A helical surface rich in alanine, leucine and methionine offers a binder little to grip except by close nonpolar fit, while the glutamines and charged residues beside it are costly to bury unpaired. That is the problem posed by this site on the DUF4376 domain-containing protein of Sutterella wadsworthensis, and the binder is a nanobody. Every structure and outcome here is a computed prediction of binding, with no experiment behind it.

Target: MATKYIYREKEFKSLYAVRQYIGIEERIGFGEAETVEDFRRFGFDVISREYDPEQEYYASLTELQKTQYDLRKAKRVREEAVKAIKVTVDGMTFDGDEIAQSRMARALTAAEAAGQDSTVWVLADNTVATVTKTQLAQALALSMQAMAKVWTSPYTKK

Starting nanobody: EVQLVESGGGLVQTGGSLRLSCTASGSISSFFLMGWYRQVPGTQYELVAGIFRGNLKIYEDSVKGRFTISRDNAKNTLYLQMNSLKPEDTGMYYCAGFALSGSDGSWGQGTQVTVSS

Predicted complex (target, then binder):
């Protein structure tokens, strides 16, 4: 959130800018006005308003630009949500992001080929555990499900 | 886009059996993982059973020994045989398929399973 100031329906980013406008426009000097209350005491109806700069930027966009902006933001939100995926199996918490999913898939394939029922794995808290092939498979399935939920971001909003 | 359509749901008494089918509009070999998920309204989706491309099968603990997942690649169909059904198995059952790259999920629209006491 940021603050803007309003005087006679004009918007300003600082009280200094308001003072310059009033001083130039009204041919007056009042270098002692440092707060909104000071301006009011001198008879100038200045108000402050909190605003969201991103929301104001968005409102200035054309419909095509809004569509492009929405898509870019949705992709970024999706990327961050995927990076944060963690899943828990039998009390063990696994990283479940895209890289982790690829590593789990490769480990399952290798374990199948080697006839191994377990493998060593680095958990989300960086501890080392021995995990069964079934536990790793469950972690991968949960991670893929979580990613699919994120991947259904709205691309079709009007 | 591969579309998935579930069938085989219905009303059954405790102890009964149902067989769910999920037919794909295209090859299911593109999926690294296929699975059956269930949801009781107002709750999260629960993975019931999954089958990986290499035929590794996984089951939720509450259904082990009662449910069997299988697939027929020639018919592009995934199955869930549900035996010894209990009221807590009641829910909407969804078929889903997940590719490893790109991470799109394909979901069916669901088939209702209701188990009466």
């Amino acid at each position: 959130m940021a603050t803007k100031y309003i005087y006679r329906e004009k918007e300003f980013k600082s009280l200094y800018a308001v003072r310059q406008y009033i001083g130039i426009e009204e041919r007056i000097g009042f270098g002692e006005a440092e707060t909104v209350e000071d301006f009011r005491r001198f008879g100038f109806d200045v108000i402050s308003r909190e605003y969201d700069p991103e929301q104001e930027y968005y409102a200035s966009l054309t419909e095509l630009q809004k569509t492009q902006y929405d898509l870019r933001k949705a992709k970024r939100v999706r990327e961050e949500a995927v990076k944060a995926i963690k899943v828990t199996v039998d009390g063990m918490t696994f990283d479940g992001d895209e890289i982790a999913q690829s590593r789990m898939a490769r480990a399952l394939t290798a374990a199948e080929a080697a006839g191994q029922d377990s493998t060593v794995w680095v958990l989300a808290d960086n501890t080392v555990a021995t995990v069964t092939k079934t536990q790793l498979a469950q972690a991968l399935a949960l991670s893929m499900q979580a990613m699919a939920k994120v991947w259904t971001s709205p691309y079709t909003k009007k | 886009e591969v579309q998935l359509v579930e069938s085989g749901g219905g009303l059954v008494q405790t102890g009964g059996s149902l067989r769910l089918s999920c037919t794909a509009s295209g090859s299911i070999s593109s999926f690294f993982l296929m699975g059956w998920y269930r949801q009781v309204p107002g709750t999260q989706y629960e993975l019931v059973a999954g089958i990986f491309r290499g035929n590794l099968k996984i089951y939720e603990d509450s259904v082990k020994g009662r449910f069997t997942i299988s697939r027929d690649n020639a018919k592009n169909t995934l199955y869930l045989q549900m035996n010894s059904l209990k009221p807590e198995d009641t829910g909407m059952y969804y078929c889903a398929g997940f590719a490893l790259s790109g991470s799109d999920g394909s979901w069916g629209q669901g088939t209702q399973v209701t188990v009466s006491s």

Numbering is sequential along each chain, with no antibody scheme applied. Replacements are always in the nanobody. Each design is built on and compared with the reference, the best design so far, which is initially the starting nanobody.

## Design 1

Q: In CDR2, F52 rests against target A137 and L140, and I58 against A137 and Q138. What does F52->L + I58->Y do?

A: The predicted effect is strongly negative, and no reliable binding pose emerges. Shrinking one side chain while enlarging the other may spoil the fit around target A137, though their separate effects are unknown.

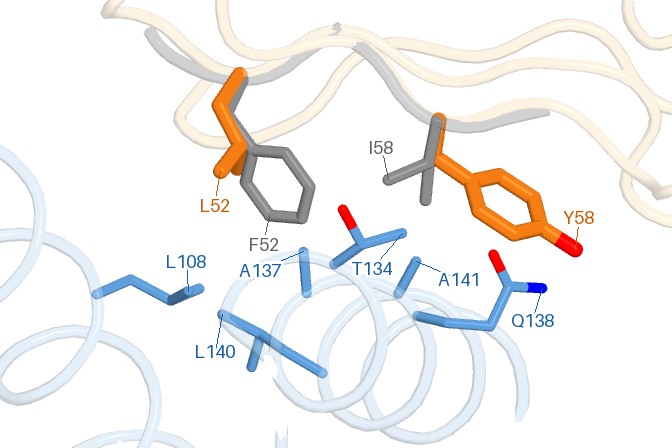
F52->L + I58->Y overlaid on the earlier pose near target A137, Q138 and L140, with old side chains gray, new ones orange and target residues blue. Throughout, dashed lines are the polar contacts of just the one model drawn; only those that persist from model to model count as bonds in the text.

## Design 2

Q: In CDR3, F98 lies against target M144, Q145 and A148, while D104 hydrogen-bonds to W151. How does F98->Y + D104->F fare?

A: Its predicted effect is negative. Y98 keeps target M144 and Q145 but loses A148, and F104 trades the hydrogen bond for contact with M147, A148 and W151. Either could be responsible; tyrosine's hydroxyl may sit poorly against this largely nonpolar patch.

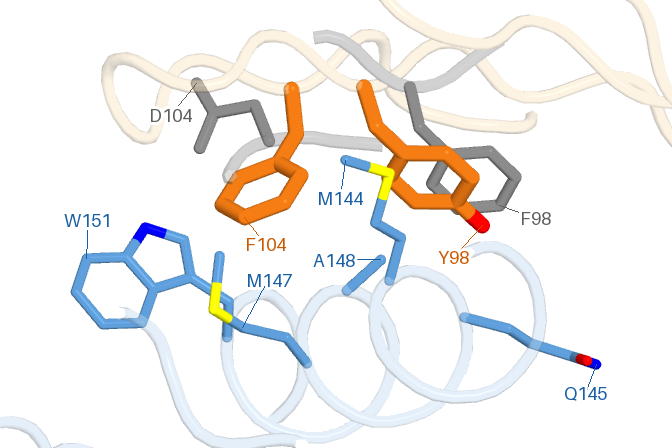
F98->Y + D104->F beside target M144, Q145, M147, A148 and W151.

## Design 3

Q: The same residues contact the target helix from M144 to W151. What about F98->L + D104->L?

A: This pair has a large negative predicted effect, leaving the pose uncertain. Leucine may cover the helix less well than the ring at 98, but the hydrogen bond from 104 is removed too.

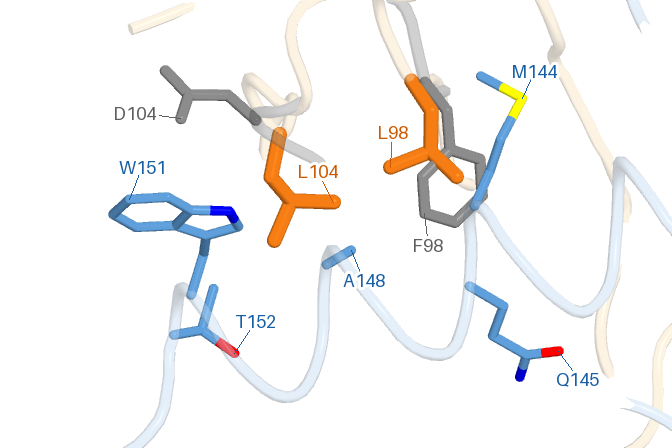
F98->L + D104->L near target M144, Q145, A148, W151 and T152.

## Design 4

Q: Neither S29 in CDR1 nor S101 in CDR3 contacts the target consistently. What follows from S29->L + S101->G?

A: The predicted effect is positive, and this design becomes the reference. L29 stays off the interface, G101 grazes target E98 and M147, and the nanobody's L100 gains target M144. Glycine may let CDR3 settle closer, although a contribution from L29 cannot be excluded.

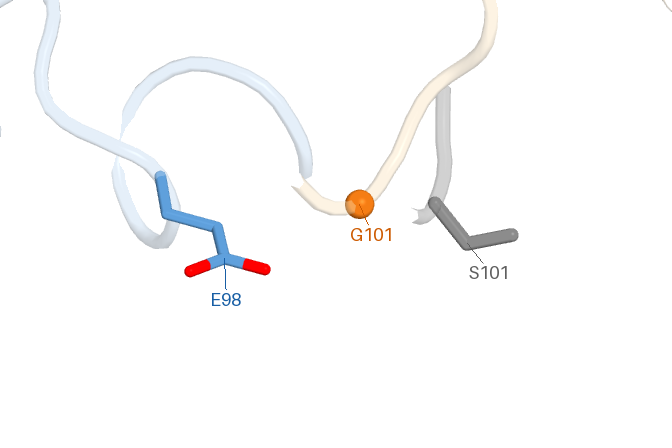
S101->G near target E98.

## Design 5

Q: The nanobody's F98 sits against target M144, Q145 and A148. What does F98->Y do alone?

A: Binding is predicted to suffer a strongly negative effect, with no dependable pose. Only a hydroxyl has been added, which suggests that this spot lacks room or a partner for it, consistent with design 2.

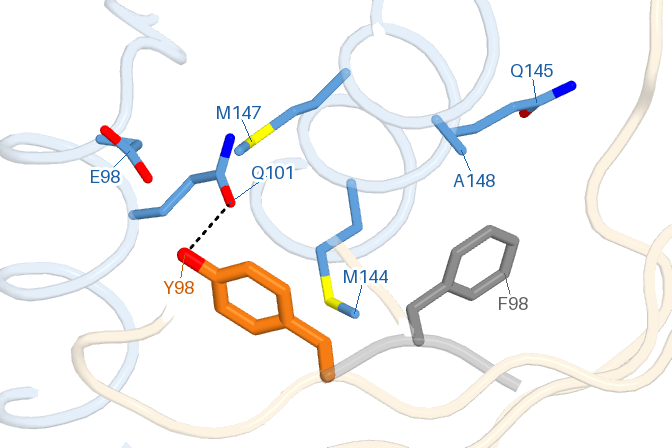
F98->Y among target E98, Q101, M144, Q145, M147 and A148.

## Design 6

Q: In CDR3, S103 brushes target W151, while D104 hydrogen-bonds to it and now also lies against W151 and T152. How does S103->P + D104->F compare?

A: A positive predicted effect makes this the new reference. P103 rests on target W151, and F104 on W151 and T152. The hydrogen bonds to W151 from the nanobody's D104 and G102 backbone disappear, as do the contacts of F32 and L100 with target M144. Rings against the tryptophan plausibly outweigh these losses, and proline may stiffen the loop, but the credit belongs to the pair.

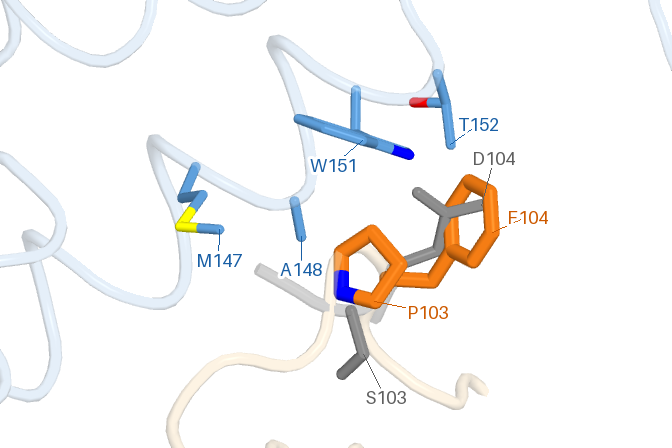
S103->P + D104->F beside target M147, A148, W151 and T152.

## Design 7

Q: L56 in CDR2 leans on target K133, and G101 skims target E98. What comes of L56->H + G101->T?

A: The pair is negative in its predicted effect. The pose shifts, with H56 hydrogen-bonding to target E112 and K133 and lying against E112, while T101 makes no lasting contact. The new bonds may not repay the rearrangement, or threonine may hinder a loop shape that glycine allows.

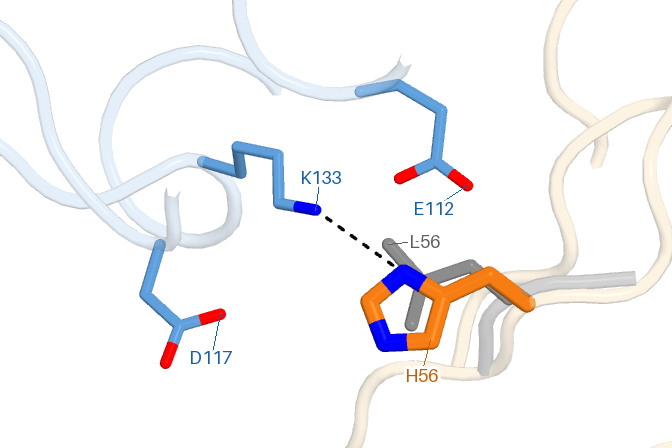
L56->H near target E112, D117 and K133, with the old binder overlaid on the new pose.

## Design 8

Q: L33 in CDR1 covers target A141 and M144, and I58 meets A137 and Q138. What does L33->G + I58->F bring?

A: It brings a large negative predicted effect and no trustworthy pose. Glycine probably leaves a gap, while phenylalanine may crowd the helix; either could suffice.

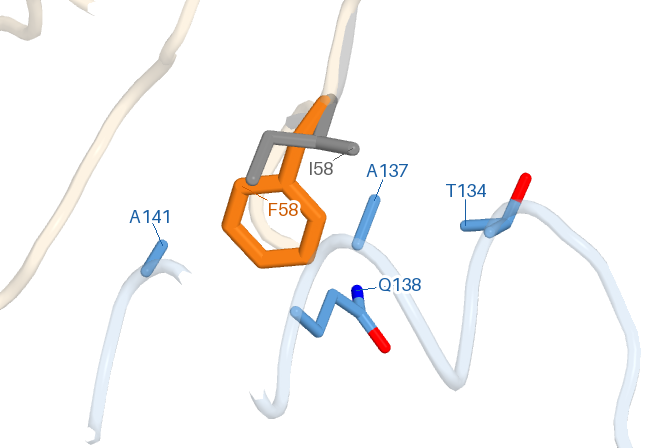
I58->F overlaid on the earlier pose near target T134, A137, Q138 and A141.

## Design 9

Q: G54 in CDR2 has no regular target contact, and G105 in CDR3 just reaches target A148. What happens with G54->N + G105->L?

A: The predicted effect is sharply negative. N54 grazes target E112, and L105 has no consistent partner. The nanobody's F32 and L56 gain target M144 and A137 respectively, and its Y59 backbone hydrogen-bonds to Q138, but F104 leaves W151. Leucine may distort CDR3, though asparagine could also contribute.

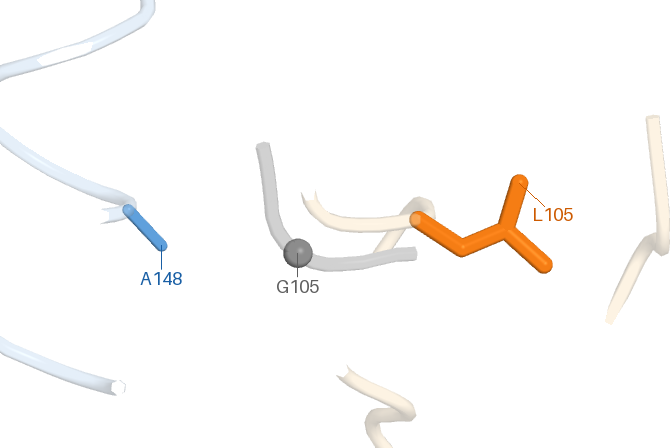
G105->L near target A148.

## Design 10

Q: L56 rests on target K133. How does L56->I fare?

A: The predicted effect is neutral, so the reference stays. I56 contacts target L108 and E112 instead, and the nanobody's F52 gains target A141. One set of contacts seems to substitute for another.

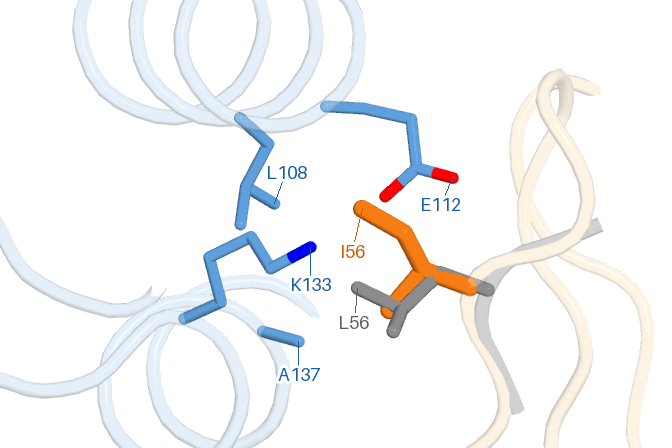
L56->I among target L108, E112, K133 and A137.

## Design 11

Q: I58 lies against target A137 and Q138. What does I58->A do?

A: On its own it has a strongly negative predicted effect, and the pose becomes unreliable. A methyl group is probably too short to fill the space between the nanobody and this helix.

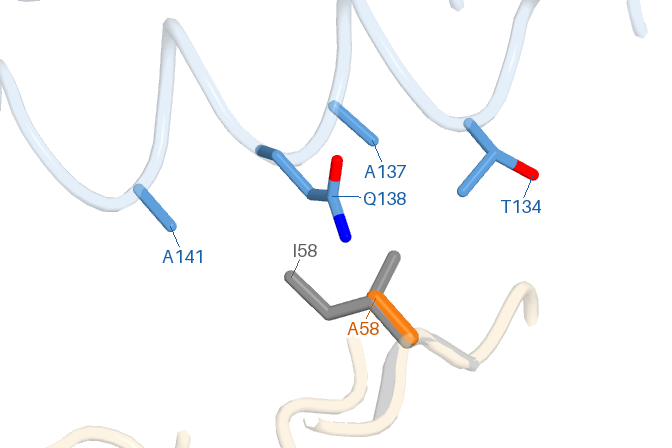
I58->A overlaid on the earlier pose near target T134, A137, Q138 and A141.

## Design 12

Q: L100 in CDR3 contacts target A105. What follows from L100->I?

A: Predicted binding is essentially unchanged, and leucine stays. I100 keeps target A105 and adds M144, so either isomer appears to suit this nonpolar spot.

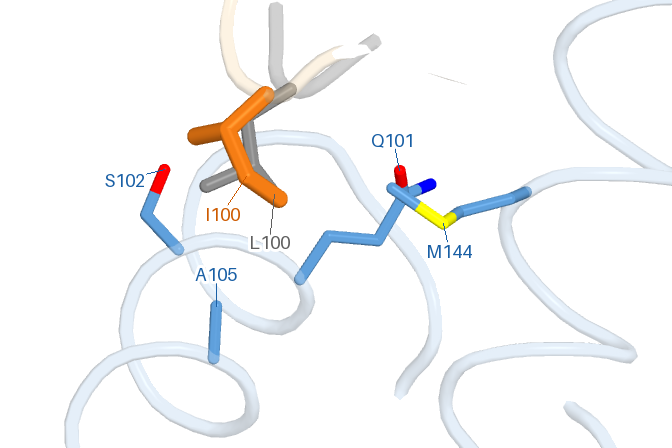
L100->I beside target Q101, S102, A105 and M144.

## Design 13

Q: A99 in CDR3 lightly touches target M144. How does A99->I compare?

A: The predicted effect is negligible, and alanine is kept. I99 still only brushes target M144, although the nanobody's F32 gains M144 and L56 gains A137. The extra bulk probably points mostly away from the target.

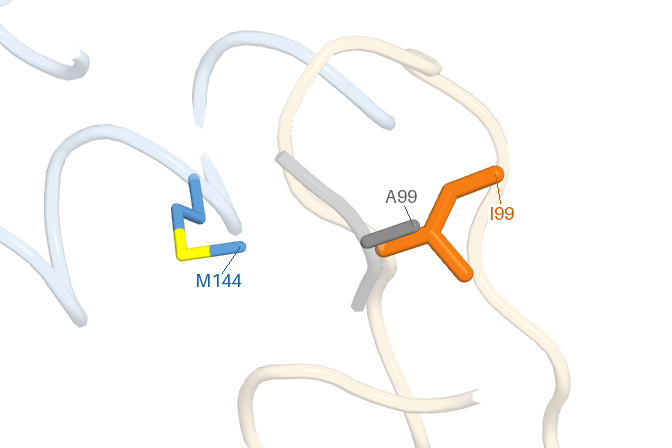
A99->I near target M144.

## Design 14

Q: I58 meets target A137 and Q138, and F104 covers W151 and T152. What comes of I58->P + F104->S?

A: The design has a large negative predicted effect and no credible pose. Both replacements remove nonpolar bulk, and proline may also disturb the backbone. Design 11 suggests that losing I58 could be enough.

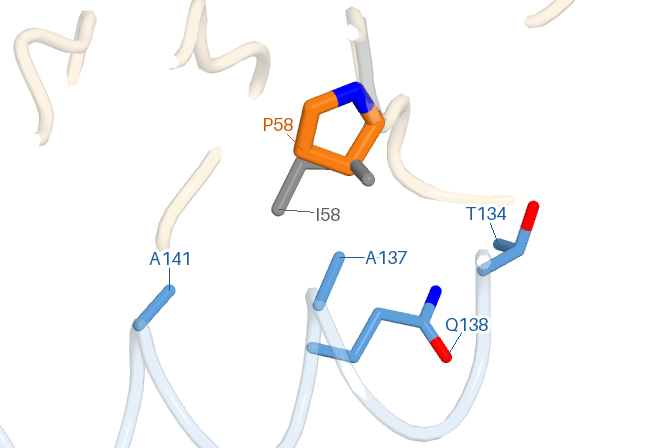
I58->P overlaid on the earlier pose near target T134, A137, Q138 and A141.

## Design 15

Q: N55 in CDR2 makes no persistent contact with the target. What does N55->K do?

A: Its predicted effect is strongly negative. K55 is also out of contact, so the interface does not explain the result. Asparagine may help shape the CDR2 turn.

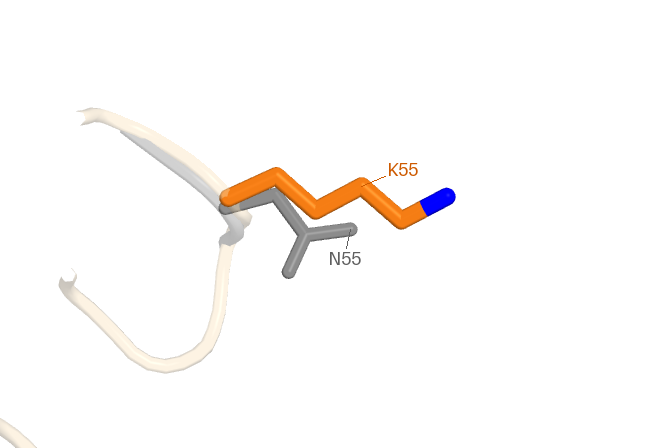
N55->K, with no target residue close enough to be drawn.

## Design 16

Q: N55 lies off the interface, and G101 skims target E98. What about N55->Y + G101->E?

A: Again the predicted effect is strongly negative, this time without a convincing pose. Losing asparagine may be sufficient, as in design 15, and the new glutamate could also repel target E98.

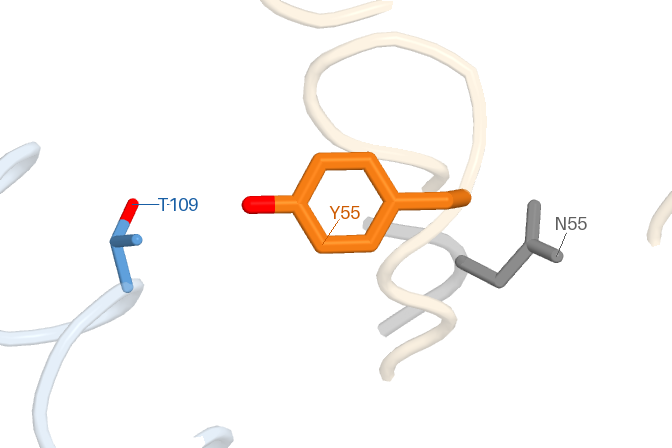
N55->Y near target T109.

## Design 17

Q: G54 in CDR2 has no stable partner on the target. How does G54->I fare?

A: Here the predicted effect is positive, making this the reference. I54 lies against target L108, T109 and E112. Its branched hydrocarbon probably covers surface that glycine leaves bare and that the polar asparagine of design 9 only grazes.

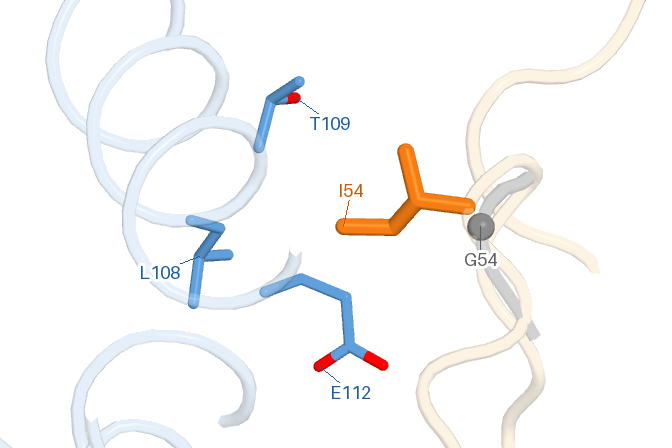
G54->I beside target L108, T109 and E112.

## What the target favors

Design 17 is the best overall, carrying S29->L + G54->I + S101->G + S103->P + D104->F. It is predicted to bind far better than the starting nanobody, and its interface is modelled with confidence.

Final nanobody: EVQLVESGGGLVQTGGSLRLSCTASGSILSFFLMGWYRQVPGTQYELVAGIFRINLKIYEDSVKGRFTISRDNAKNTLYLQMNSLKPEDTGMYYCAGFALGGPFGSWGQGTQVTVSS

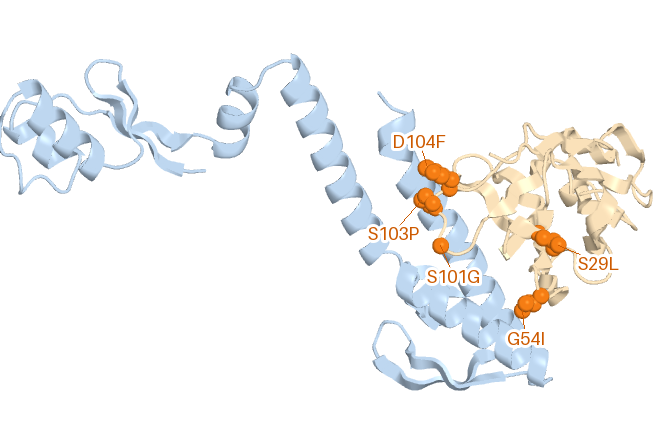
The whole final complex, with the target pale blue, the nanobody pale orange and side chains that differ from the start as orange spheres.

The predictions favor closely fitted nonpolar side chains across these helices. The nanobody's F32, L33 and F52 cover target A105, A137, L140, A141 and M144, although none is tested alone. In the framework, Y37 rests on target Q145 and Y45 forms a backbone hydrogen bond with it. The clearest preferences are for phenylalanine at 98, against target M144, Q145 and A148, and isoleucine at 58, against A137 and Q138.

At the edges, the predictions favor isoleucine at 54 over target L108 and T109, and proline at 103 together with phenylalanine at 104 over target W151. Positions 56 and 100 accept leucine or isoleucine, and 99 accepts alanine or isoleucine.

The predictions argue against adding a hydroxyl at 98, shortening I58 or replacing N55, despite its lack of contacts. They also favor keeping glycine at 101 and 105, on weaker evidence from paired replacements. Extra contacts or hydrogen bonds alone are no guarantee of better predicted binding.